Interviewer: The target is a DOD-type homing endonuclease domain-containing protein from Armatimonadota: MGNPKLTGILTVTPGRNVIEGLESYFAANGCVRIADSARRNAEGQKYKKGYEVRLVAASLDELFDIQGLLVEAGLSFGRPYVKARRIVQPIYGRDNVKRFLELMGESLDI

The starting binder is an antibody Fv: VH: QVQLVQSGAEVKKPGASVKVSCKAFGYTFTDYSIHWVRQAPGQGLEWVGWIIPELDLTNYAQKFQGRVTMTRDTSISTAYMELSRLRSDDTAVYYCARGEAFDWDLDIWGQGTMVTVSS VL: DIQMTQSPSSVSASVGDRVTIACRASESVNGWLNWYQQRPGKAPQLLIYAASSLQSGVPSRFSGSGSGTDFTLTINSLQPEDFATYYCQQGILRYPTFGGGTKLEIK

A model of the two together, with the target as the first chain:
């Protein structure tokens, strides 16, 4: 599996196997956190929740596979972390989350 | 105070194994990763592998795959590195170092353990 | 594996001088680049993480810069205690690697 490095990011439409791979991980244990635009407008700087997709890896091999798929999909991602004894690969940011969900066949308004 | 304290120097013959310990003080052992880095006399730093104690999850440099085993005992906040089938070019100081899980900013280092492999 | 090339391999400078040390990665490391100081006979100590962030307790005369594949450690106004070997390290998850080191001699 490739190193989660730079080249080719956002220059190609992902292949179907890339999208299907990400769909599999997302469907298994993925979750999405989205900013509440009404609360952000009302609460301003006090509203701290950002956009995040979480993908769960059951092993290091899965983690590296997820990262490779994200690179091939042209998506930036954050450093993995441990939560509740699980390996989590986050995707941060409104644009990245929106693009990810679009690849999954979902629509997200703002 | 946060620190890592390693076991003492070892002298081994080729073909033997060595097990180095690294005991953590002053922080929650399972919140951080432990890396092992070695340095041959007069040479630079070489990463050997890491363990995430919370998950008992390890990753080794390809050069050491099959010869190194990293373990831990969370009840005594201690990590271990065992290197088998020792060769003379395994002679080095072996350091343990702490980073956050999946974050290789190694902010706390042990004092090092000299392992000498000679006939 | 990502190869890390440091230059120069050694440098001599006087107290008060400004010194720069270069580190080049064979592939982009996304700014996941650290600098360590190792004094003779001692363990390394983290100086800079994430290319330019100063570790707590490190004097402000140390600074880091760079992105992609090219990174620099700068030491302004050298002090006698800065005599050491300096290592860069890429922090990409699978296989972190170190540069070959730069020995700084103070005269």
């Amino acid at each position: 599996m490739g190193n989660p490095k730079l080249t080719g990011i956002l220059t190609v439409t992902p292949g179907r196997n890339v999208i299907e791979g990400l769909e599999s991980y997302f469907a298994a244990n993925g979750c999405v956190r989205i900013a509440d635009s009404a609360r952000r407008n009302a609460e301003g700087q006090k509203y701290k929740k950002g956009y995040e997709v979480r993908l769960v890896a059951a092993s290091l091999d899965e983690l590296f596979d997820i990262q490779g798929l994200l690179v091939e999909a042209g998506l930036s991602f954050g450093r993995p972390y441990v939560k509740a004894r699980r390996i989590v690969q986050p995707i941060y940011g409104r644009d990245n989350v929106k693009r990810f969900l679009e690849l999954m066949g979902e629509s997200l308004d703002i | 105070q946060v620190q890592l304290v390693q076991s003492g120097a070892e002298v081994k013959k080729p073909g033997a194994s060595v097990k180095v310990s690294c005991k953590a003080f002053g922080y929650t052992f399972t919140d951080y990763s432990i890396h092992w880095v070695r340095q041959a006399p007069g040479q630079g730093l070489e990463w050997v592998g890491w363990i995430i104690p919370e998950l008992d999850l390890t990753n080794y440099a390809q050069k050491f795959q099959g010869r190194v085993t990293m373990t831990r005992d969370t009840s005594i906040s201690t990590a271990y590195m065992e290197l088998s089938r020792l060769r003379s070019d395994d002679t080095a100081v072996y350091y343990c170092a702490r980073g956050e899980a999946f974050d290789w900013d190694l902010d706390i280092w042990g004092q090092g353990t000299m392992v000498t492999v000679s006939s | 594996d990502i190869q890390m090339t440091q230059s120069p391999s050694s440098v001599s400078a006087s107290v008060g001088d400004r010194v720069t040390i270069a580190c080049r990665a064979s592939e982009s490391v996304n700014g996941w680049l650290n600098w360590y100081q190792q004094r003779p006979g001692k363990a390394p100590q983290l100086l800079i993480y994430a290319a330019s962030s100063l570790q707590s307790g490190v004097p402000s005369r140390f600074s880091g810069s760079g992105s992609g594949t090219d990174f620099t450690l700068t030491i302004n106004s050298l002090q006698p205690e800065d005599f050491a070997t300096y290592y860069c390290q890429q922090g990409i998850l699978r296989y972190p690697t170190f540069g070959g080191g730069t020995k700084l001699e103070i005269k």

Where do they meet?

Designer: All structures and binding effects here are computed predictions, not measurements. HC and LC mark the binder's heavy and light chains, each numbered sequentially; residues without a chain label are the target's.

HC F102 in CDR-H3 rests on a hydrophobic patch of L63, P80, V82 and I87. Nearby, R79 meets HC D103 and LC W32. CDR-H2 covers the helical L60 and reaches R85, while LC R94 lies against F64.

Interviewer: Is the first mutation, HC D103->S, likely to make the binder stickier?

Designer: Yes, it is predicted to be stickier, and it carries forward. Aspartate forms a salt bridge with R79, whereas serine only grazes it, and HC F102 loses V82. These losses don't explain the gain, though a smaller side chain may fit better.

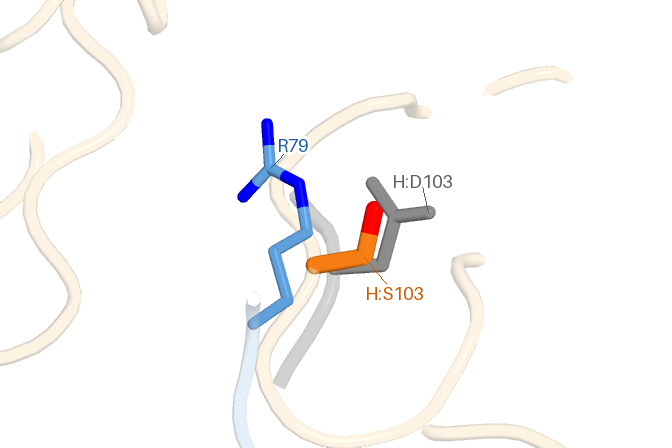
HC D103->S beside target R79, with the old side chain gray, the new one orange and the target blue. Each close-up shows one of several predicted models, with close polar atoms joined by dashes; the text goes by what most predictions agree on, which may be fewer bonds.

Interviewer: Could HC L57->N boost binding?

Designer: No, predicted binding falls below the best design so far. Both side chains touch L60, but a polar amide probably suits that hydrophobic partner less well. HC N59 also shifts from L60 to F64. Leucine stays.

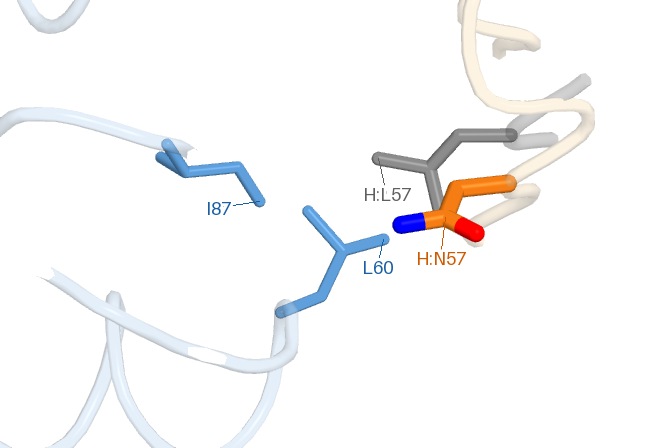
HC L57->N with target L60 and I87.

Interviewer: Summarise the consequence of HC D105->N.

Designer: Reduced binding is predicted. This CDR-H3 aspartate forms a salt bridge with R79, while asparagine, similar in shape but neutral, holds no lasting contact. That suggests the charge matters, and aspartate remains.

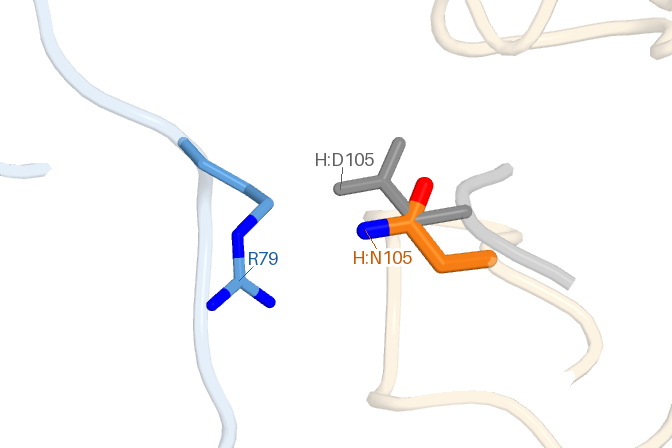
HC D105->N with target R79.

Interviewer: Is HC S103->I likely to tighten the grip?

Designer: No, the modelled grip is weaker, so serine stays. Isoleucine presses against R79, which serine only brushes, and HC F102 regains V82. The added contact doesn't pay, perhaps because hydrophobic bulk is awkward beside this charged residue.

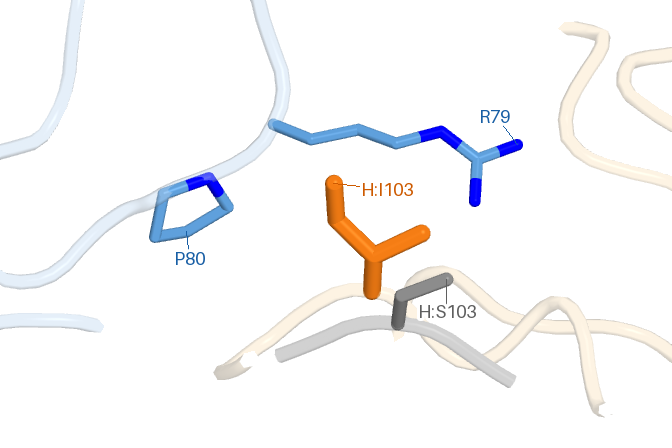
HC S103->I with target R79 and P80.

Interviewer: Could HC E54->W raise affinity?

Designer: No, computed affinity stays about level, and the mutation is dropped. The CDR-H2 glutamate skims V82 and R85, and tryptophan finds no stable partner. HC L55 loses R85 too, so this edge seems to contribute little.

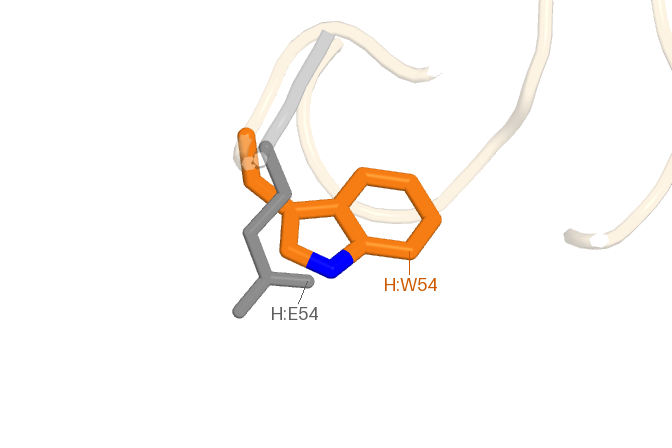
HC E54->W, with the old binder laid onto the new pose and no target residue close enough to draw.

Interviewer: How would you sum up HC S103->Y?

Designer: Weaker predicted binding, so serine holds its place. Like isoleucine, tyrosine leans on R79 and restores the contact between HC F102 and V82. Two quite different large side chains fare alike, which points toward size as the problem.

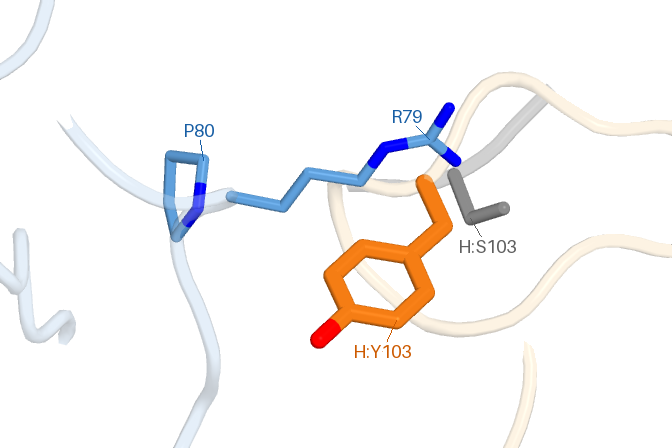
HC S103->Y with target R79 and P80.

Interviewer: Is LC N30->Q likely to make the binder stickier?

Designer: Yes, the prediction is stickier, and it joins HC S103 in the best design so far. In CDR-L1, asparagine scarcely reaches F77. Glutamine is one methylene longer, which presumably enables its hydrogen bond to the backbone of L75, in a target loop. LC W32 gives up F77, and both it and LC A50 settle against P4, so the benefit may extend beyond that bond.

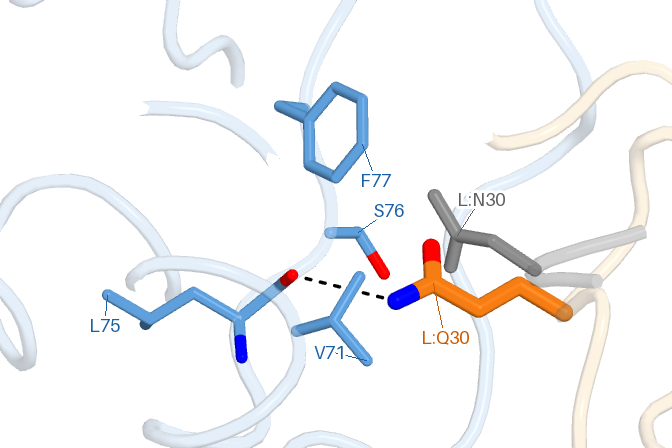
LC N30->Q with target V71, L75, S76 and F77, the old binder laid onto the new pose.

Interviewer: Could HC S103->Q boost binding from there?

Designer: No, it is expected to reduce binding and is left out. Serine now lies against R79 and hydrogen-bonds to it, and glutamine does the same. The contacts don't explain the drop, though ordering a longer, flexible side chain may carry a cost.

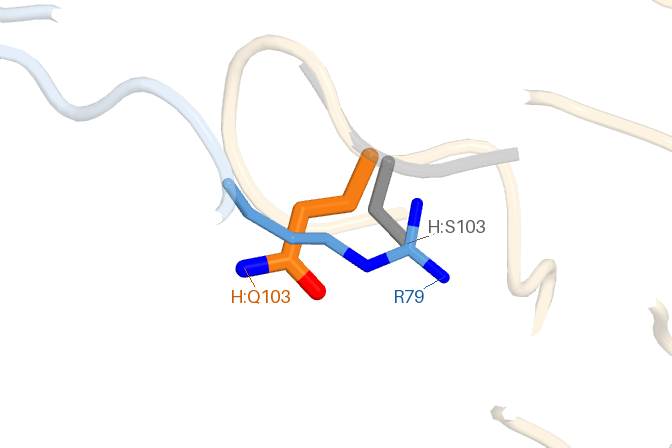
HC S103->Q with target R79.

Interviewer: What is the consequence of HC D105->F?

Designer: Greatly reduced binding is predicted, so aspartate stays. It touches M1 and pairs with R79, whereas phenylalanine merely grazes R79. The packing of HC S103 on R79 goes too, as does that of LC W32 and LC A50 on P4. HC E100 picks up a salt bridge to R79, apparently without making up the loss.

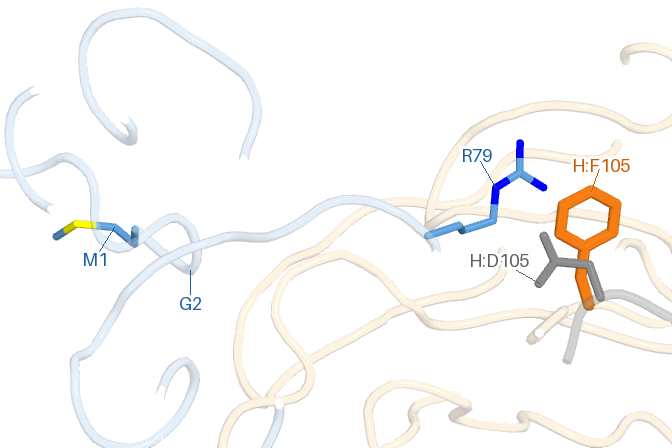
HC D105->F with target M1, G2 and R79.

Interviewer: Is LC G31->E likely to give a firmer hold?

Designer: No, a looser one is predicted, and glycine remains. It sits at the edge of P4, while glutamate makes no consistent contact. LC Q30 loses its bond to L75, and LC W32 and LC A50 leave P4. A larger, charged residue may disturb how CDR-L1 sits.

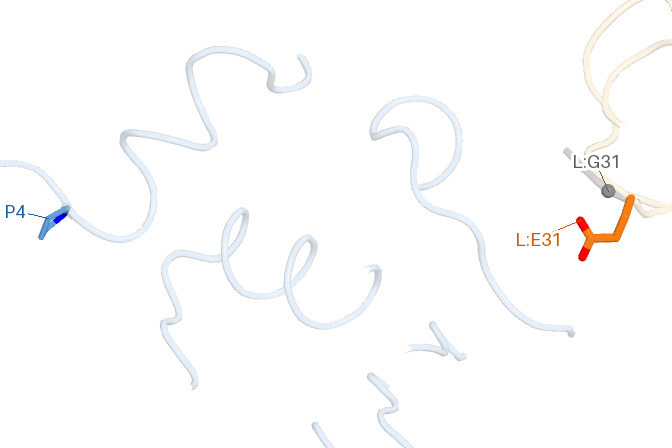
LC G31->E with target P4.

Interviewer: Could HC S103->T improve affinity?

Designer: No, computed affinity drops, and serine is kept. Threonine still rests against R79 but lacks serine's hydrogen bond. Its extra methyl group may turn the hydroxyl away, consistent with limited room here.

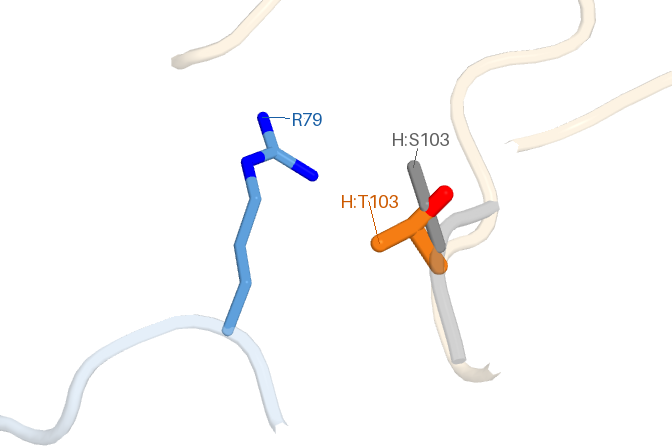
HC S103->T with target R79.

Interviewer: Summarise the round with HC W50->H.

Designer: Essentially unaltered binding is predicted, so tryptophan stays. It lies against L60, and the smaller histidine has no steady partner. HC F102 gains contact with L60, which may compensate.

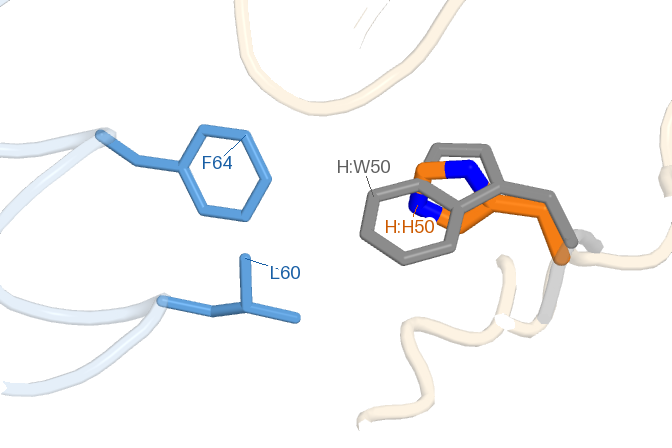
HC W50->H with target L60 and F64.

Interviewer: Is HC T58->W likely to make the binder stickier?

Designer: No, the modelled binding is about the same, and threonine remains. Either residue only brushes L60. This CDR-H2 side chain probably points away from the interface, where extra bulk buys nothing.

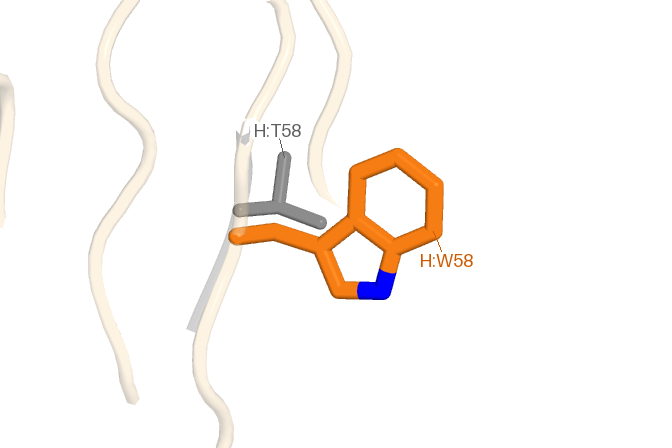
HC T58->W, with no target residue close enough to draw.

Interviewer: Could HC D107->K boost binding?

Designer: No, binding is expected to stay level, so it isn't adopted. Both residues touch M1 from CDR-H3. Since reversing the charge changes so little, charge seems unimportant here, unlike at HC D105.

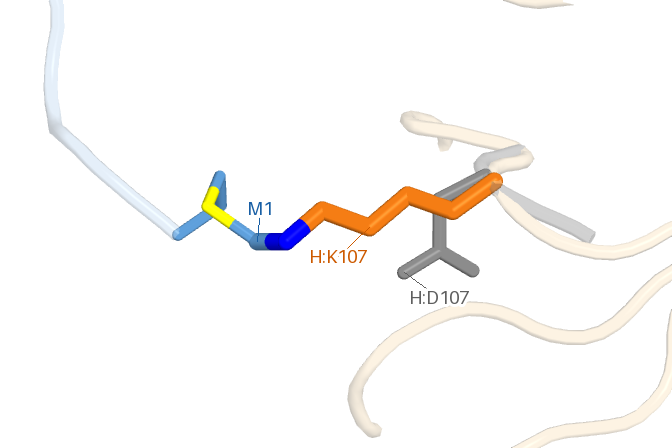
HC D107->K with target M1.

Interviewer: What does LC W32->Y do to binding?

Designer: It lowers predicted binding, and tryptophan is retained. Its broad ring system spans N3, P4, G78 and R79, across two target loops. Tyrosine trades that for a hydrogen bond to the backbone of F77. The HC D105 salt bridge, the LC Q30 hydrogen bond and the LC A50 contact with P4 also vanish, although HC E100 engages R79. Tryptophan may therefore help position its neighbours.

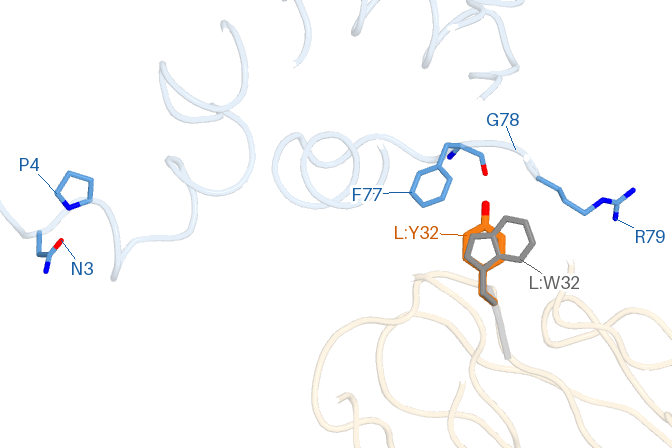
LC W32->Y with target N3, P4, F77, G78 and R79.

Interviewer: Is HC W50->V likely to tighten the grip?

Designer: No, the computed grip weakens, so tryptophan stays. Valine hardly reaches L60, which tryptophan covers. HC L57 loses L60 as well, and LC R94 loses a salt bridge to D61, despite new contacts from HC N59. Given that histidine is tolerated, a flat aromatic ring may support this region in a way valine cannot.

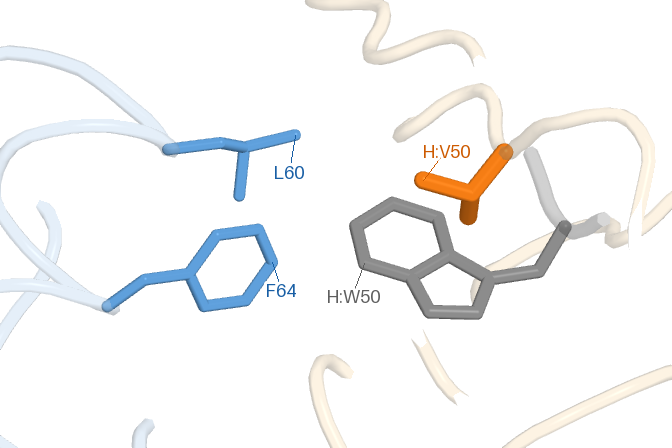
HC W50->V with target L60 and F64.

Interviewer: Could HC D105->W raise affinity?

Designer: No, predicted affinity falls, and aspartate remains. Tryptophan keeps neither the M1 contact nor the R79 salt bridge, and LC W32 and LC A50 come off P4. HC E100 again pairs with R79, but seems an inadequate substitute.

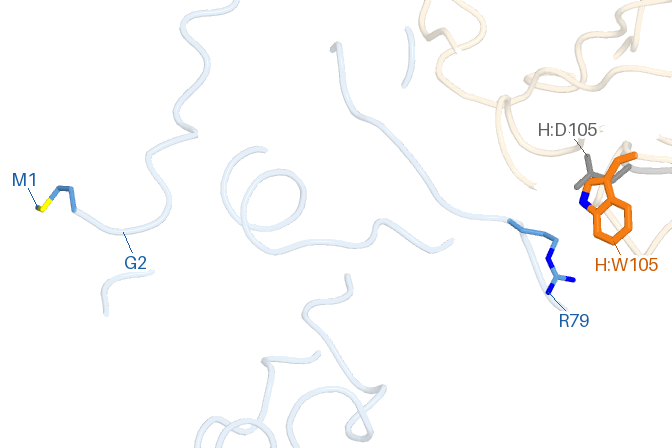
HC D105->W with target M1, G2 and R79.

Interviewer: Summarise the consequence of HC W104->Y.

Designer: Enhanced binding is predicted, making this the best design so far. Tryptophan has no persistent target contact, and tyrosine only lightly touches F64 and R79. That hardly explains the gain, though a smaller ring may let CDR-H3 settle more comfortably.

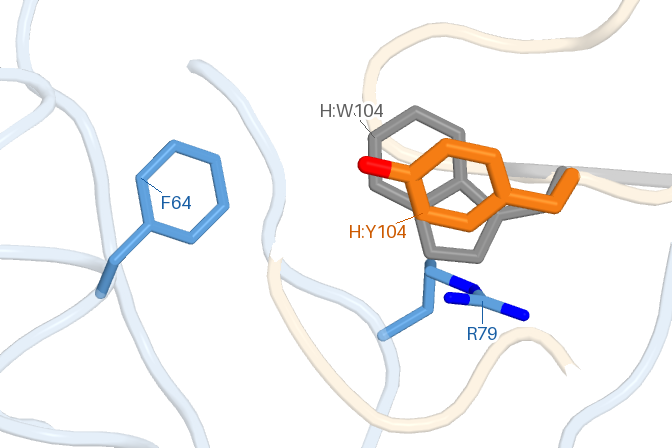
HC W104->Y with target F64 and R79.

Interviewer: Which design is best overall?

Designer: The one carrying HC D103->S, HC W104->Y and LC N30->Q. It is predicted to bind far better than the start, with a confidently modelled interface.

Its sequence is: VH: QVQLVQSGAEVKKPGASVKVSCKAFGYTFTDYSIHWVRQAPGQGLEWVGWIIPELDLTNYAQKFQGRVTMTRDTSISTAYMELSRLRSDDTAVYYCARGEAFSYDLDIWGQGTMVTVSS VL: DIQMTQSPSSVSASVGDRVTIACRASESVQGWLNWYQQRPGKAPQLLIYAASSLQSGVPSRFSGSGSGTDFTLTINSLQPEDFATYYCQQGILRYPTFGGGTKLEIK

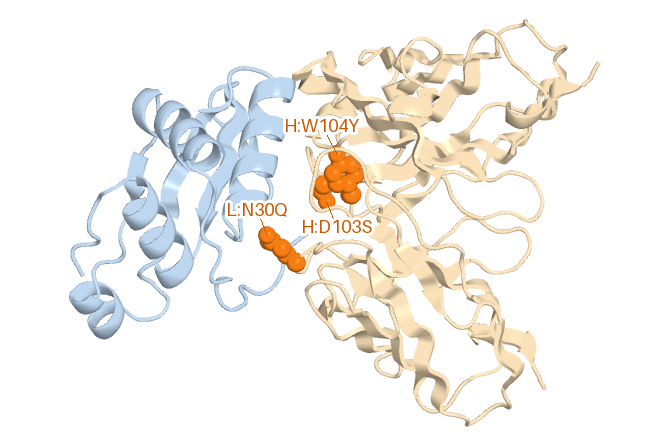
The final complex, with the target pale blue, the binder pale orange and side chains that differ from the start as orange spheres.

Interviewer: What does this target want from a binder?

Designer: Around R79, the predictions favor a negatively charged aspartate at HC 105, a small serine at HC 103 and tyrosine over tryptophan at HC 104. In CDR-L1, they favor LC Q30 reaching the L75 backbone, glycine at LC 31, and LC W32 spanning the P4 and R79 loops. Near L60, they prefer a hydrophobic leucine at HC 57 and an aromatic ring at HC 50. HC F102 covers the hydrophobic patch and LC R94 meets D61 and F64, though no round tests either.

The predictions argue against removing the charge at HC 105, enlarging HC 103, or introducing glutamate at LC 31, tyrosine at LC 32, asparagine at HC 57 or valine at HC 50. Tryptophan at HC 54 or HC 58 and lysine at HC 107 bring no expected gain. Overall, they favor side chains with the charge, size and reach to suit each position over added bulk.